# Reshaping a nanobody against a Chitinimonas DUF1579 protein

The surface covered by this nanobody was a stretch of β-strands and neighbouring loops on a DUF1579 domain-containing protein from Chitinimonas, with methionines, aromatic rings and acidic side chains scattered across it. All structures and binding outcomes here came from prediction, and none was measured.

Target sequence, possibly a single domain: MSMNEAALAEHRWLARLVGEWAYESECDMGPEQGTGKMSGTEIVRPFGDLWVIGEGSYGSGADSWQSIITLGYHIVDKRFVGTFVANTMTHMWVYSGTLEGDTLTLDAEGPDFHSGKTTQYQDILQIQDSASRTLTSRMLTAEGQWVQIMKASYRRKA

Starting nanobody: QVQLQESGGGLVQAGGSLRLSCAASGRTSMIFLVGWFRQAPGKEREFVAAVFWSVGSTYNADSVKGRFTISRDNAKNTVSLQMNSLKPEDTAVYYCAADLTIDRPVDDFKYWGQGTQVTVSS

Modelled complex:
């Protein structure tokens, strides 16, 4: 068994995320509060040739929070894999994902805020070009409807 | 650091309508979602409706779907609950609540208003 598996196109796709990114959440706060967006930075580093690790820092002062995301591609199962944790949550998000074009859809299970039960979530990462990407999150309701719960934009720092 | 204040409760006949309002103040930029919850005497608190703050998406409990509409007024930093086709079983104290994350149970939301009474007579 090889200790160092060869990288595939999927691993090289993940490597496109490497770099420093300015984060900005999209928020419809209305005209008088149009600057109420939360901002931050995410630094994505390679972990060998098969994984990337992103470290995020968001907000300021008492409102600040931090995250760690890991992303890889499991060759045998032919699926993207990873985890997301934040210092404001005790739930660890465990990803299983698929890539179509430049859109990575990461499926995860997580708590349903109103029922105490588990439901399905998707974090949808789209690379738009070499300098920009988006993240859209959605939650599956008990009625089988997807509800978008967050959207963010990332721009590569110069 | 977020304060919530409900208004608009009262007495209404079955089949009638009522509009609740929730004013949010303080450090509201970190709010992830705002919801309406209700509790009838002797019963557990239950979810009614929620709005996801940044994107404006909404979600209603099955028991009120088609009758209640939650909305957010960005300019006034308020959340409203329009309640139509009211039934006696909608009688409860209604609470506005806000949280900064998705992973808390319904009764563990970080910020709560004091509640407003809604009474639906038959």
């Amino acid at each position: 068994m090889s200790m160092n598996e060869a990288a595939l196109a999927e691993h090289r796709w993940l490597a496109r995320l490497v770099g420093e990114w300015a984060y900005e959440s999209e928020c419809d706060m209305g005209p008088e509060q149009g600057t109420g967006k939360m901002s931050g930075t995410e630094i994505v580093r390679p972990f060998g040739d098969l994984w990337v690790i992103g470290e995020g820092s968001y907000g300021s002062g008492a409102d600040s929070w931090q995250s760690i995301i890991t992303l890889g591609y499991h060759i045998v199962d032919k699926r993207f894999v990873g985890t997301f944790v934040a210092n404001t949550m005790t739930h660890m998000w465990v990803y299983s994902g698929t890539l179509e074009g430049d859109t990575l859809t990461l499926d995860a299970e997580g708590p349903d805020f109103h029922s105490g039960k588990t439901t399905q979530y998707q974090d949808i990462l789209q690379i738009q070009d070499s300098a920009s990407r988006t993240l859209t999150s959605r939650m599956l309701t008990a009625e089988g409807q997807w509800v978008q719960i967050m959207k963010a934009s990332y721009r590569r720092k110069a | 650091q977020v304060q919530l204040q409900e208004s608009g409760g009262g007495l209404v006949q079955a089949g009638g309508s009522l509009r609740l309002s929730c004013a949010a103040s303080g450090r509201t930029s970190m709010i992830f979602l705002v919801g309406w919850f209700r509790q009838a005497p002797g019963k557990e608190r239950e979810f009614v409706a929620a709005v996801f703050w940044s994107v404006g998406s909404t979600y209603n409990a099955d028991s009120v779907k088609g009758r209640f509409t939650i909305s957010r007024d960005n300019a006034k930093n308020t959340v409203s609950l329009q309640m139509n086709s009211l039934k006696p079983e909608d009688t409860a104290v209604y609470y506005c609540a806000a949280d900064l994350t998705i992973d808390r149970p319904v009764d563990d939301f970080k910020y709560w208003g004091q509640g407003t009474q809604v009474t639906v007579s038959s």

Numbering is sequential along each chain and follows no antibody scheme. Each round made replacements in the working design, the best nanobody so far, and was judged against it.

## Round 1: Met30Leu/Tyr59Arg

With Met30Leu/Tyr59Arg, predicted binding stayed about level, and the working design stood. In CDR1, leucine kept methionine's contact with target Asp63 but lost Met38. In CDR2, Tyr59 had lain against target Phe113, His114, Met139 and Thr141, hydrogen-bonding to His114. Arginine still touched His114 and Thr141 and formed a salt bridge to Asp112, so gains may have offset losses.

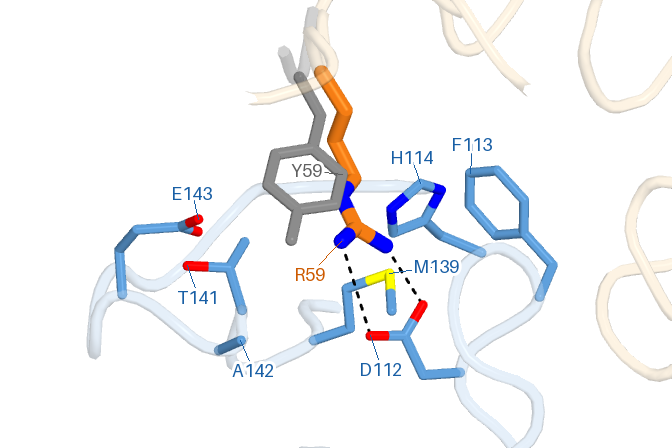
Tyr59Arg near target Asp112, Phe113 and His114, with the old side chain gray, the new one orange and target residues blue. In every panel, a dashed line is a polar contact in that particular model; a bond that most other predictions lack is treated as absent in the text.

## Round 2: Ser57Ile/Val106Ala

Ser57Ile/Val106Ala was expected to weaken binding sharply and was dropped. Ser57 in CDR2 had hydrogen-bonded to the backbone of target Gln148, which an isoleucine side chain cannot do. Val106 in CDR3 had made a backbone hydrogen bond with target Phe113 and leaned on His114. The variant could not be placed reliably, leaving its contacts unknown.

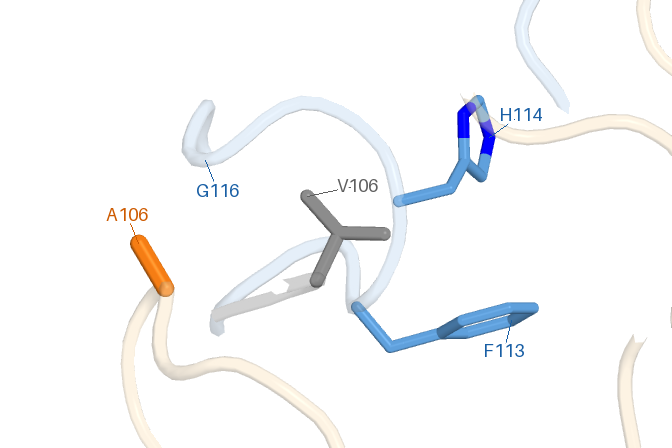
Val106Ala, laid onto the earlier pose, near target Phe113 and His114.

## Round 3: Val55Phe/Asp103Tyr

The predicted outcome of Val55Phe/Asp103Tyr was a large loss of engagement, and the pair was discarded. Val55 in CDR2 had rested on target Ile149 and Met150, while Asp103 in CDR3 touched Met89 and Pro111 and hydrogen-bonded to the Thr90 backbone. No trustworthy pose emerged; either new ring may have been too bulky.

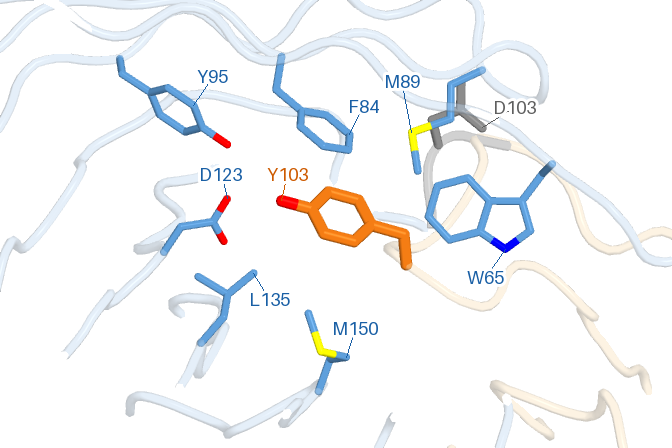
Asp103Tyr, laid onto the earlier pose, near target Trp65, Phe84 and Met89.

## Round 4: Phe52Val/Ser54Asn

With Phe52Val/Ser54Asn in place, the nanobody was predicted to bind far worse, so neither was kept. Phe52 in CDR2 had spanned target Phe113, Val147 and Ile149, a hydrophobic patch probably too broad for valine. Nearby Ser54 had touched target Cys27 and made a backbone hydrogen bond with Asp28. The variant's position was uncertain.

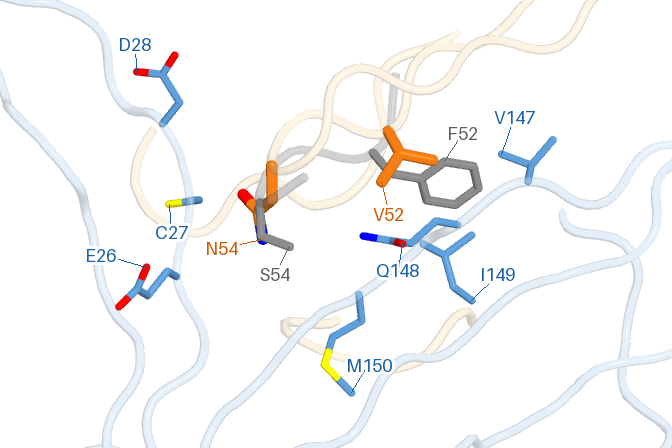
Phe52Val/Ser54Asn near target Cys27, Asp28, Val147 and Ile149.

## Round 5: Ser54Gln/Val106Phe

Ser54Gln/Val106Phe raised predicted binding and became the working design. Gln54 gave up serine's contacts and hydrogen-bonded to target Ser25 and the backbones of Glu26 and Lys151, its longer amide apparently suiting these strands. Phe106 preserved valine's backbone bond to target Phe113 and its contact with His114, and binder Phe32 gained target Met150. Either replacement could have contributed.

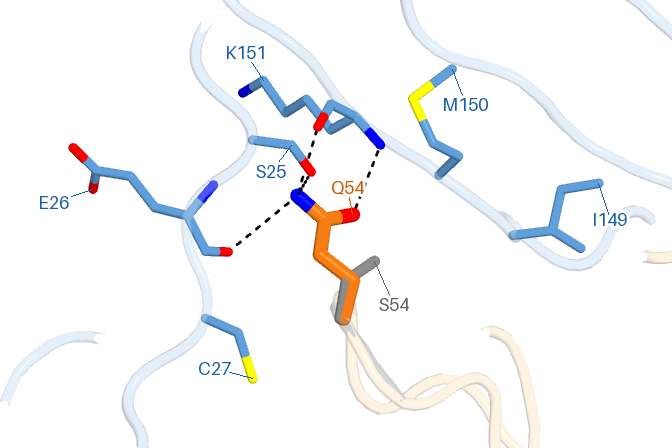
Ser54Gln near target Ser25, Glu26 and Lys151.

## Round 6: Phe32Asp/Ser57Asn

The modelled consequence of Phe32Asp/Ser57Asn was much weaker binding, and it was set aside. Phe32 in CDR1 had covered target Ile149 and Met150, an unwelcoming place for a carboxylate. Asparagine might also have been too long to reproduce Ser57's bond to target Gln148. There was no dependable pose to check.

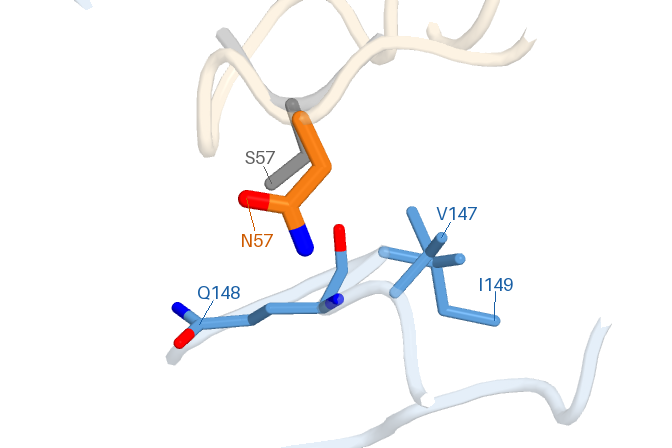
Ser57Asn, laid onto the earlier pose, near target Val147, Gln148 and Ile149.

## Round 7: Val55Ala/Asp103Tyr

For Val55Ala/Asp103Tyr, computed binding fell steeply, and the pair was rejected. Alanine offered less surface than valine to target Gln148, Ile149 and Met150, and tyrosine again displaced the aspartate bonded to the Thr90 backbone. The complex was unresolved. Asp103Tyr, shared with round 3, was a suspect, although position 55 changed both times.

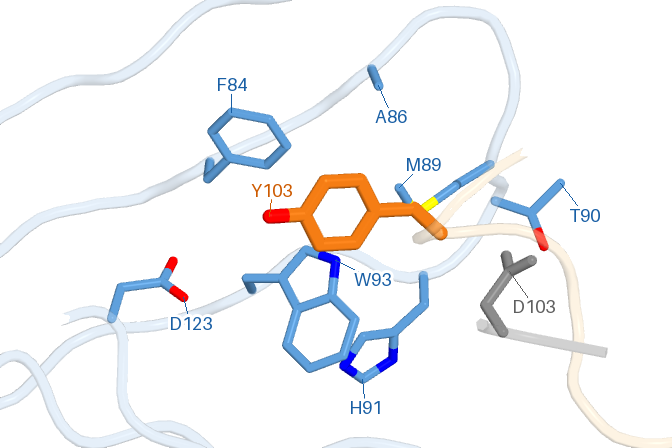
Asp103Tyr, laid onto the earlier pose, near target Met89, Thr90 and His91.

## Round 8: Ser29Phe/Met30Arg

Ser29Phe/Met30Arg was expected to improve binding, and both CDR1 replacements were carried forward. Serine had only grazed target Met38 and Asp63, whereas phenylalanine settled against Met29 and Asp63, plausibly burying more surface. Arg30 kept methionine's contacts with target Met38 and Asp63; its charge might suit that aspartate, though no salt bridge appeared. Binder Phe32 lost touch with target Met150.

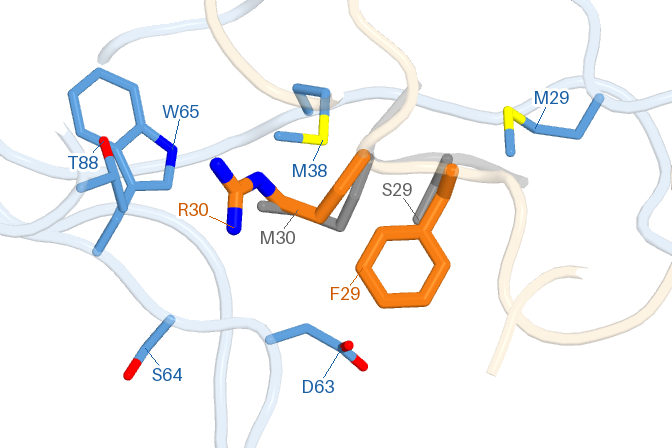
Ser29Phe/Met30Arg near target Met29, Met38 and Asp63.

## Round 9: Phe52Val/Phe109Leu

The outcome of Phe52Val/Phe109Leu was a heavy loss in predicted engagement, and the working design was unchanged. Phe52 had been lying on target Met139, Val147 and Ile149, and Phe109 in CDR3 on target Phe113. Removing both rings probably thinned the hydrophobic contact, although the variant had no reliable placement.

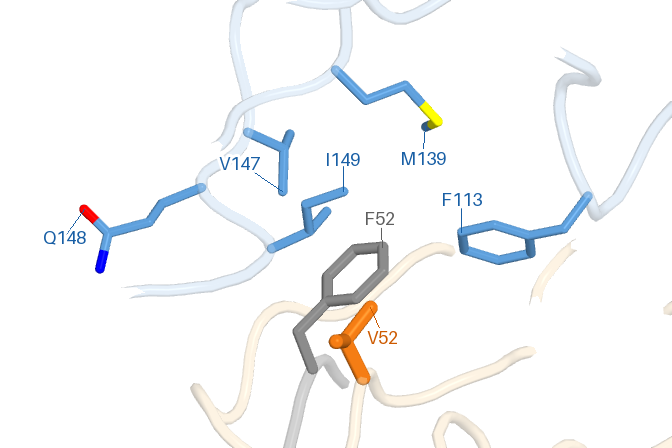
Phe52Val near target Met139, Val147 and Ile149.

## Round 10: Phe52Ile/Val55Leu

Carrying Phe52Ile/Val55Leu, the nanobody was modelled as binding far worse, and the variant went no further. Both original side chains had met the target strand around Ile149. Their replacements were still hydrophobic, yet no convincing complex formed, suggesting that shape mattered here too.

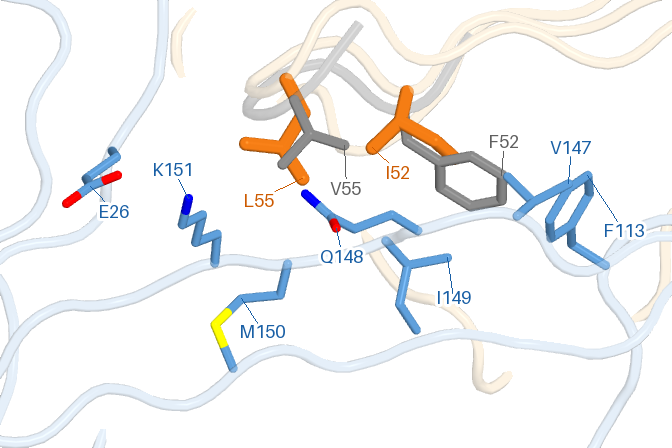
Phe52Ile/Val55Leu near target Val147, Ile149 and Met150.

## Round 11: Ser57Asp/Tyr59Lys

Ser57Asp/Tyr59Lys put predicted binding far below the working design and was dropped. The pose shifted, and neither new residue held steady contact, forfeiting the bonds to target Gln148 and His114. Binder Phe32 and Leu33 also left target Ile149 and Phe113, respectively. Since position 59 had earlier accepted a positive charge, Asp57 seemed the likelier cause, though lysine need not behave like arginine.

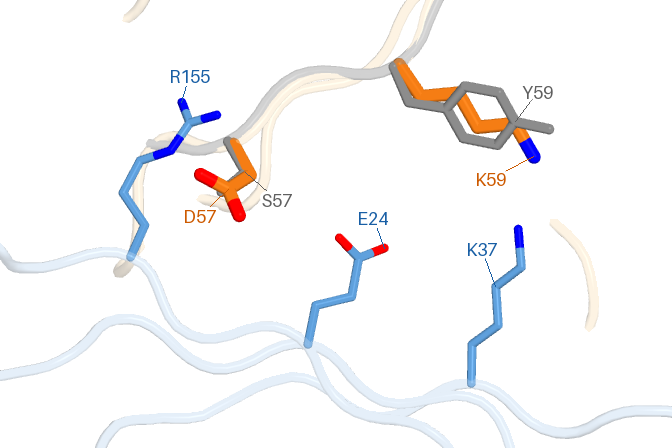
Ser57Asp/Tyr59Lys near target Glu24, Lys37 and Arg155, with the old binder laid onto the new pose.

## Round 12: Thr28Ser/Leu100Phe

The predicted consequence of Thr28Ser/Leu100Phe was stronger binding, making this the working design. In CDR3, Leu100 had made no lasting contact, but phenylalanine reached target Thr88. In CDR1, threonine had brushed target Met29, and serine skimmed more of that loop. Binder Trp53 gained target Asp28 and Phe32 regained Met150, while Gln54 lost its bond to Glu26. Added packing may explain the improvement, but neither replacement was tested alone.

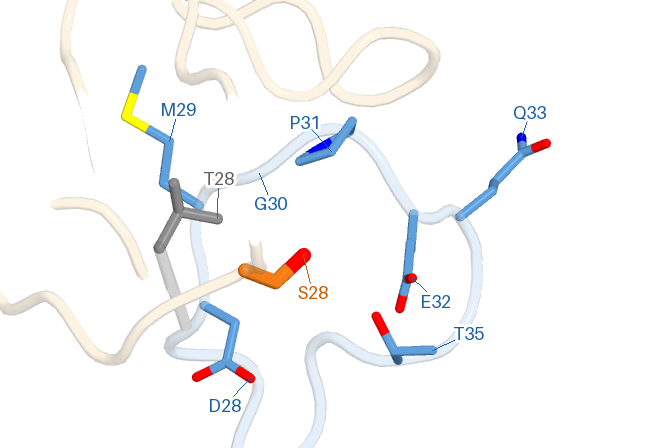
Thr28Ser near the target loop from Asp28 to Gln33.

## Round 13: Ser28Met/Phe52Ser

With Ser28Met/Phe52Ser, computed binding dropped sharply, and the pair was not retained. Ser28 had touched the target only lightly, whereas Phe52 had covered target Phe113, Val147 and Ile149. A small polar serine on that patch seemed the greater liability, though no credible pose was available.

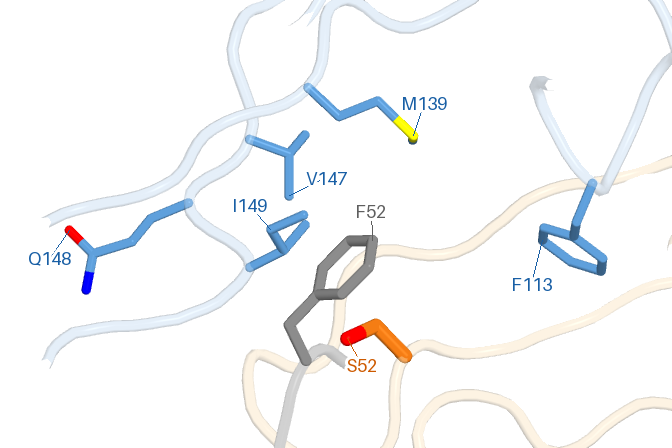
Phe52Ser near target Phe113, Val147 and Ile149.

## Round 14: Phe52Leu/Phe106Thr

Phe52Leu/Phe106Thr was expected to weaken binding greatly and was discarded. Leucine removed the ring from the same patch, and threonine put a smaller, polar side chain where Phe106 had met target His114. Placement was again uncertain. Every variant lacking Phe52 had fared badly, suggesting a need for its broad ring, though each carried a second replacement.

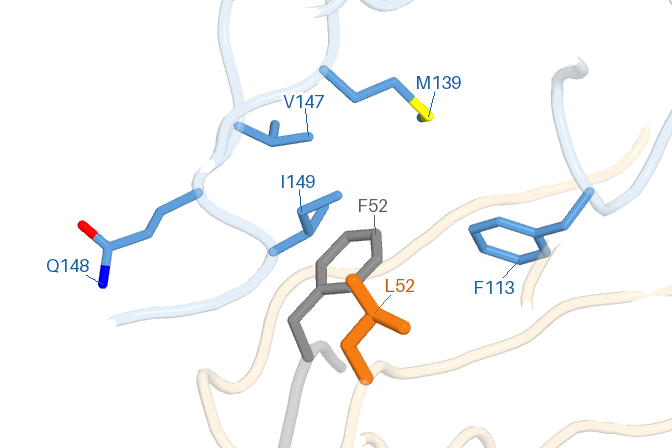
Phe52Leu near target Phe113, Val147 and Ile149.

## Round 15: Ser57Asn/Pro105Glu

For Ser57Asn/Pro105Glu, the modelled outcome was a large loss of engagement, without a clear pose, and the working design stood. Pro105 in CDR3 had only grazed target Phe113 but may have stiffened the binder's loop. Asparagine again replaced the serine bonded to target Gln148, consistent with that site preferring a small hydroxyl.

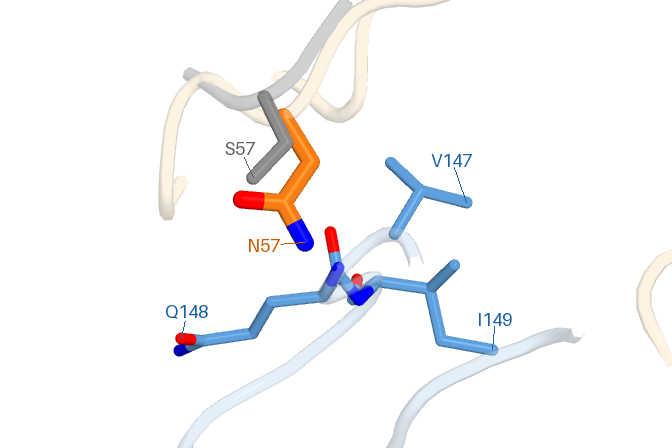
Ser57Asn, laid onto the earlier pose, near target Gln148 and its neighbours.

## Round 16: Gln54Glu/Ile102Val

With Gln54Glu/Ile102Val in place, the nanobody was predicted to bind far worse, and both were rejected. Glutamate, lacking the amide's hydrogen-bond donor, lost the bonds to target Ser25 and Lys151 and merely brushed that region. Ile102 in CDR3 had nestled against target Trp93 and Tyr121; the shorter valine only grazed Thr88. The pose shifted, so either loss could have followed from the other.

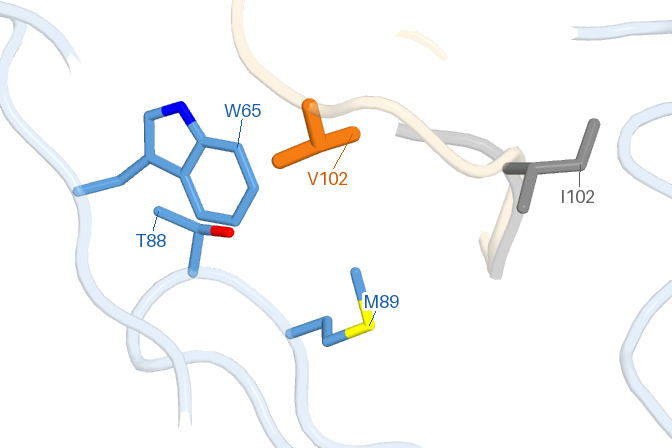
Ile102Val near target Trp65, Thr88 and Met89, with the old binder laid onto the new pose.

## Round 17: Phe32Gly/Thr101Val

Phe32Gly/Thr101Val left predicted binding far below the working design and was not kept. The nanobody adopted a different pose, with glycine making no stable contact where Phe32 had covered target Ile149 and Met150. In CDR3, Thr101 had rested on target Met89, while valine only skimmed that loop. Losing the ring was the more drastic change and perhaps the cause.

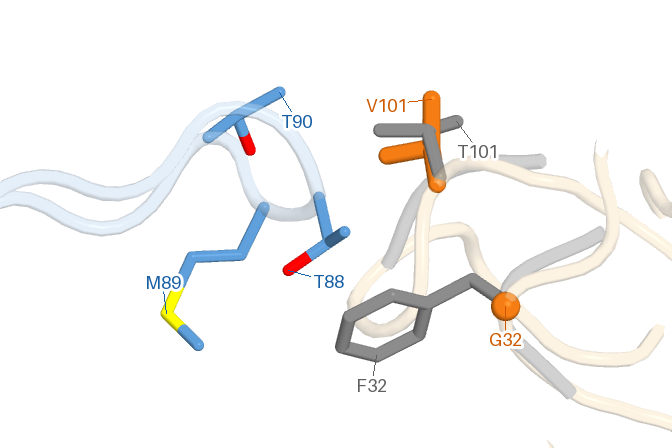
Phe32Gly/Thr101Val near target Thr88, Met89 and Thr90, with the old binder laid onto the new pose.

## The resulting design and what the target wants

The best design was that of round 12, carrying Thr28Ser/Ser29Phe/Met30Arg/Ser54Gln/Leu100Phe/Val106Phe. It was predicted to bind far better than the starting nanobody, with a confidently modelled interface.

Final nanobody: QVQLQESGGGLVQAGGSLRLSCAASGRSFRIFLVGWFRQAPGKEREFVAAVFWQVGSTYNADSVKGRFTISRDNAKNTVSLQMNSLKPEDTAVYYCAADFTIDRPFDDFKYWGQGTQVTVSS

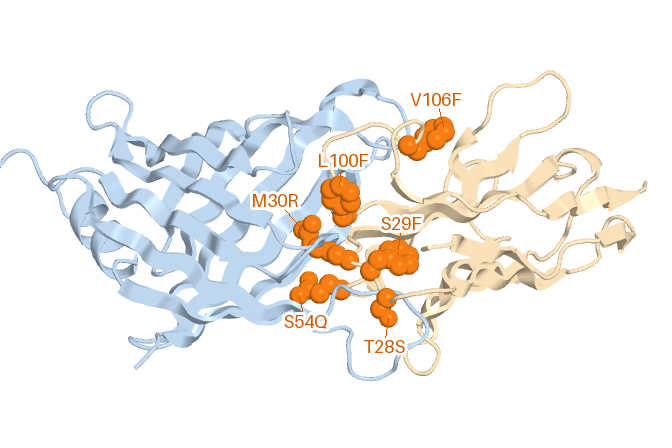
The whole final complex, with the target pale blue, the binder pale orange and side chains differing from the start as orange spheres.

The predictions favored hydrophobic cover over target Phe113 and the Val147 to Met150 strand, supplied by binder Phe32, Phe52 and Val55, with Leu33, Phe47 and Phe109 also meeting Phe113. Around this core they favored well-fitted polar groups: Ser57 at the target Gln148 backbone, a neutral Gln54 at Ser25 and Lys151, and Asp103 at the Thr90 and His91 backbone. Binder Ile102 supplied aliphatic contact with target Trp93 and Tyr121, and Tyr59 met His114, although arginine there seemed tolerable.

Predicted gains came with phenylalanines at binder positions 29, 100 and 106, against target Met29, Thr88 and His114 respectively, while binder Arg27 and Arg30 faced the acidic Asp63. The predictions argued against removing the rings at binder positions 32 and 52, resizing Val55, enlarging Ser57, putting acid at 54 or putting tyrosine at 103. Because replacements always came in pairs, each of these preferences remained an inference.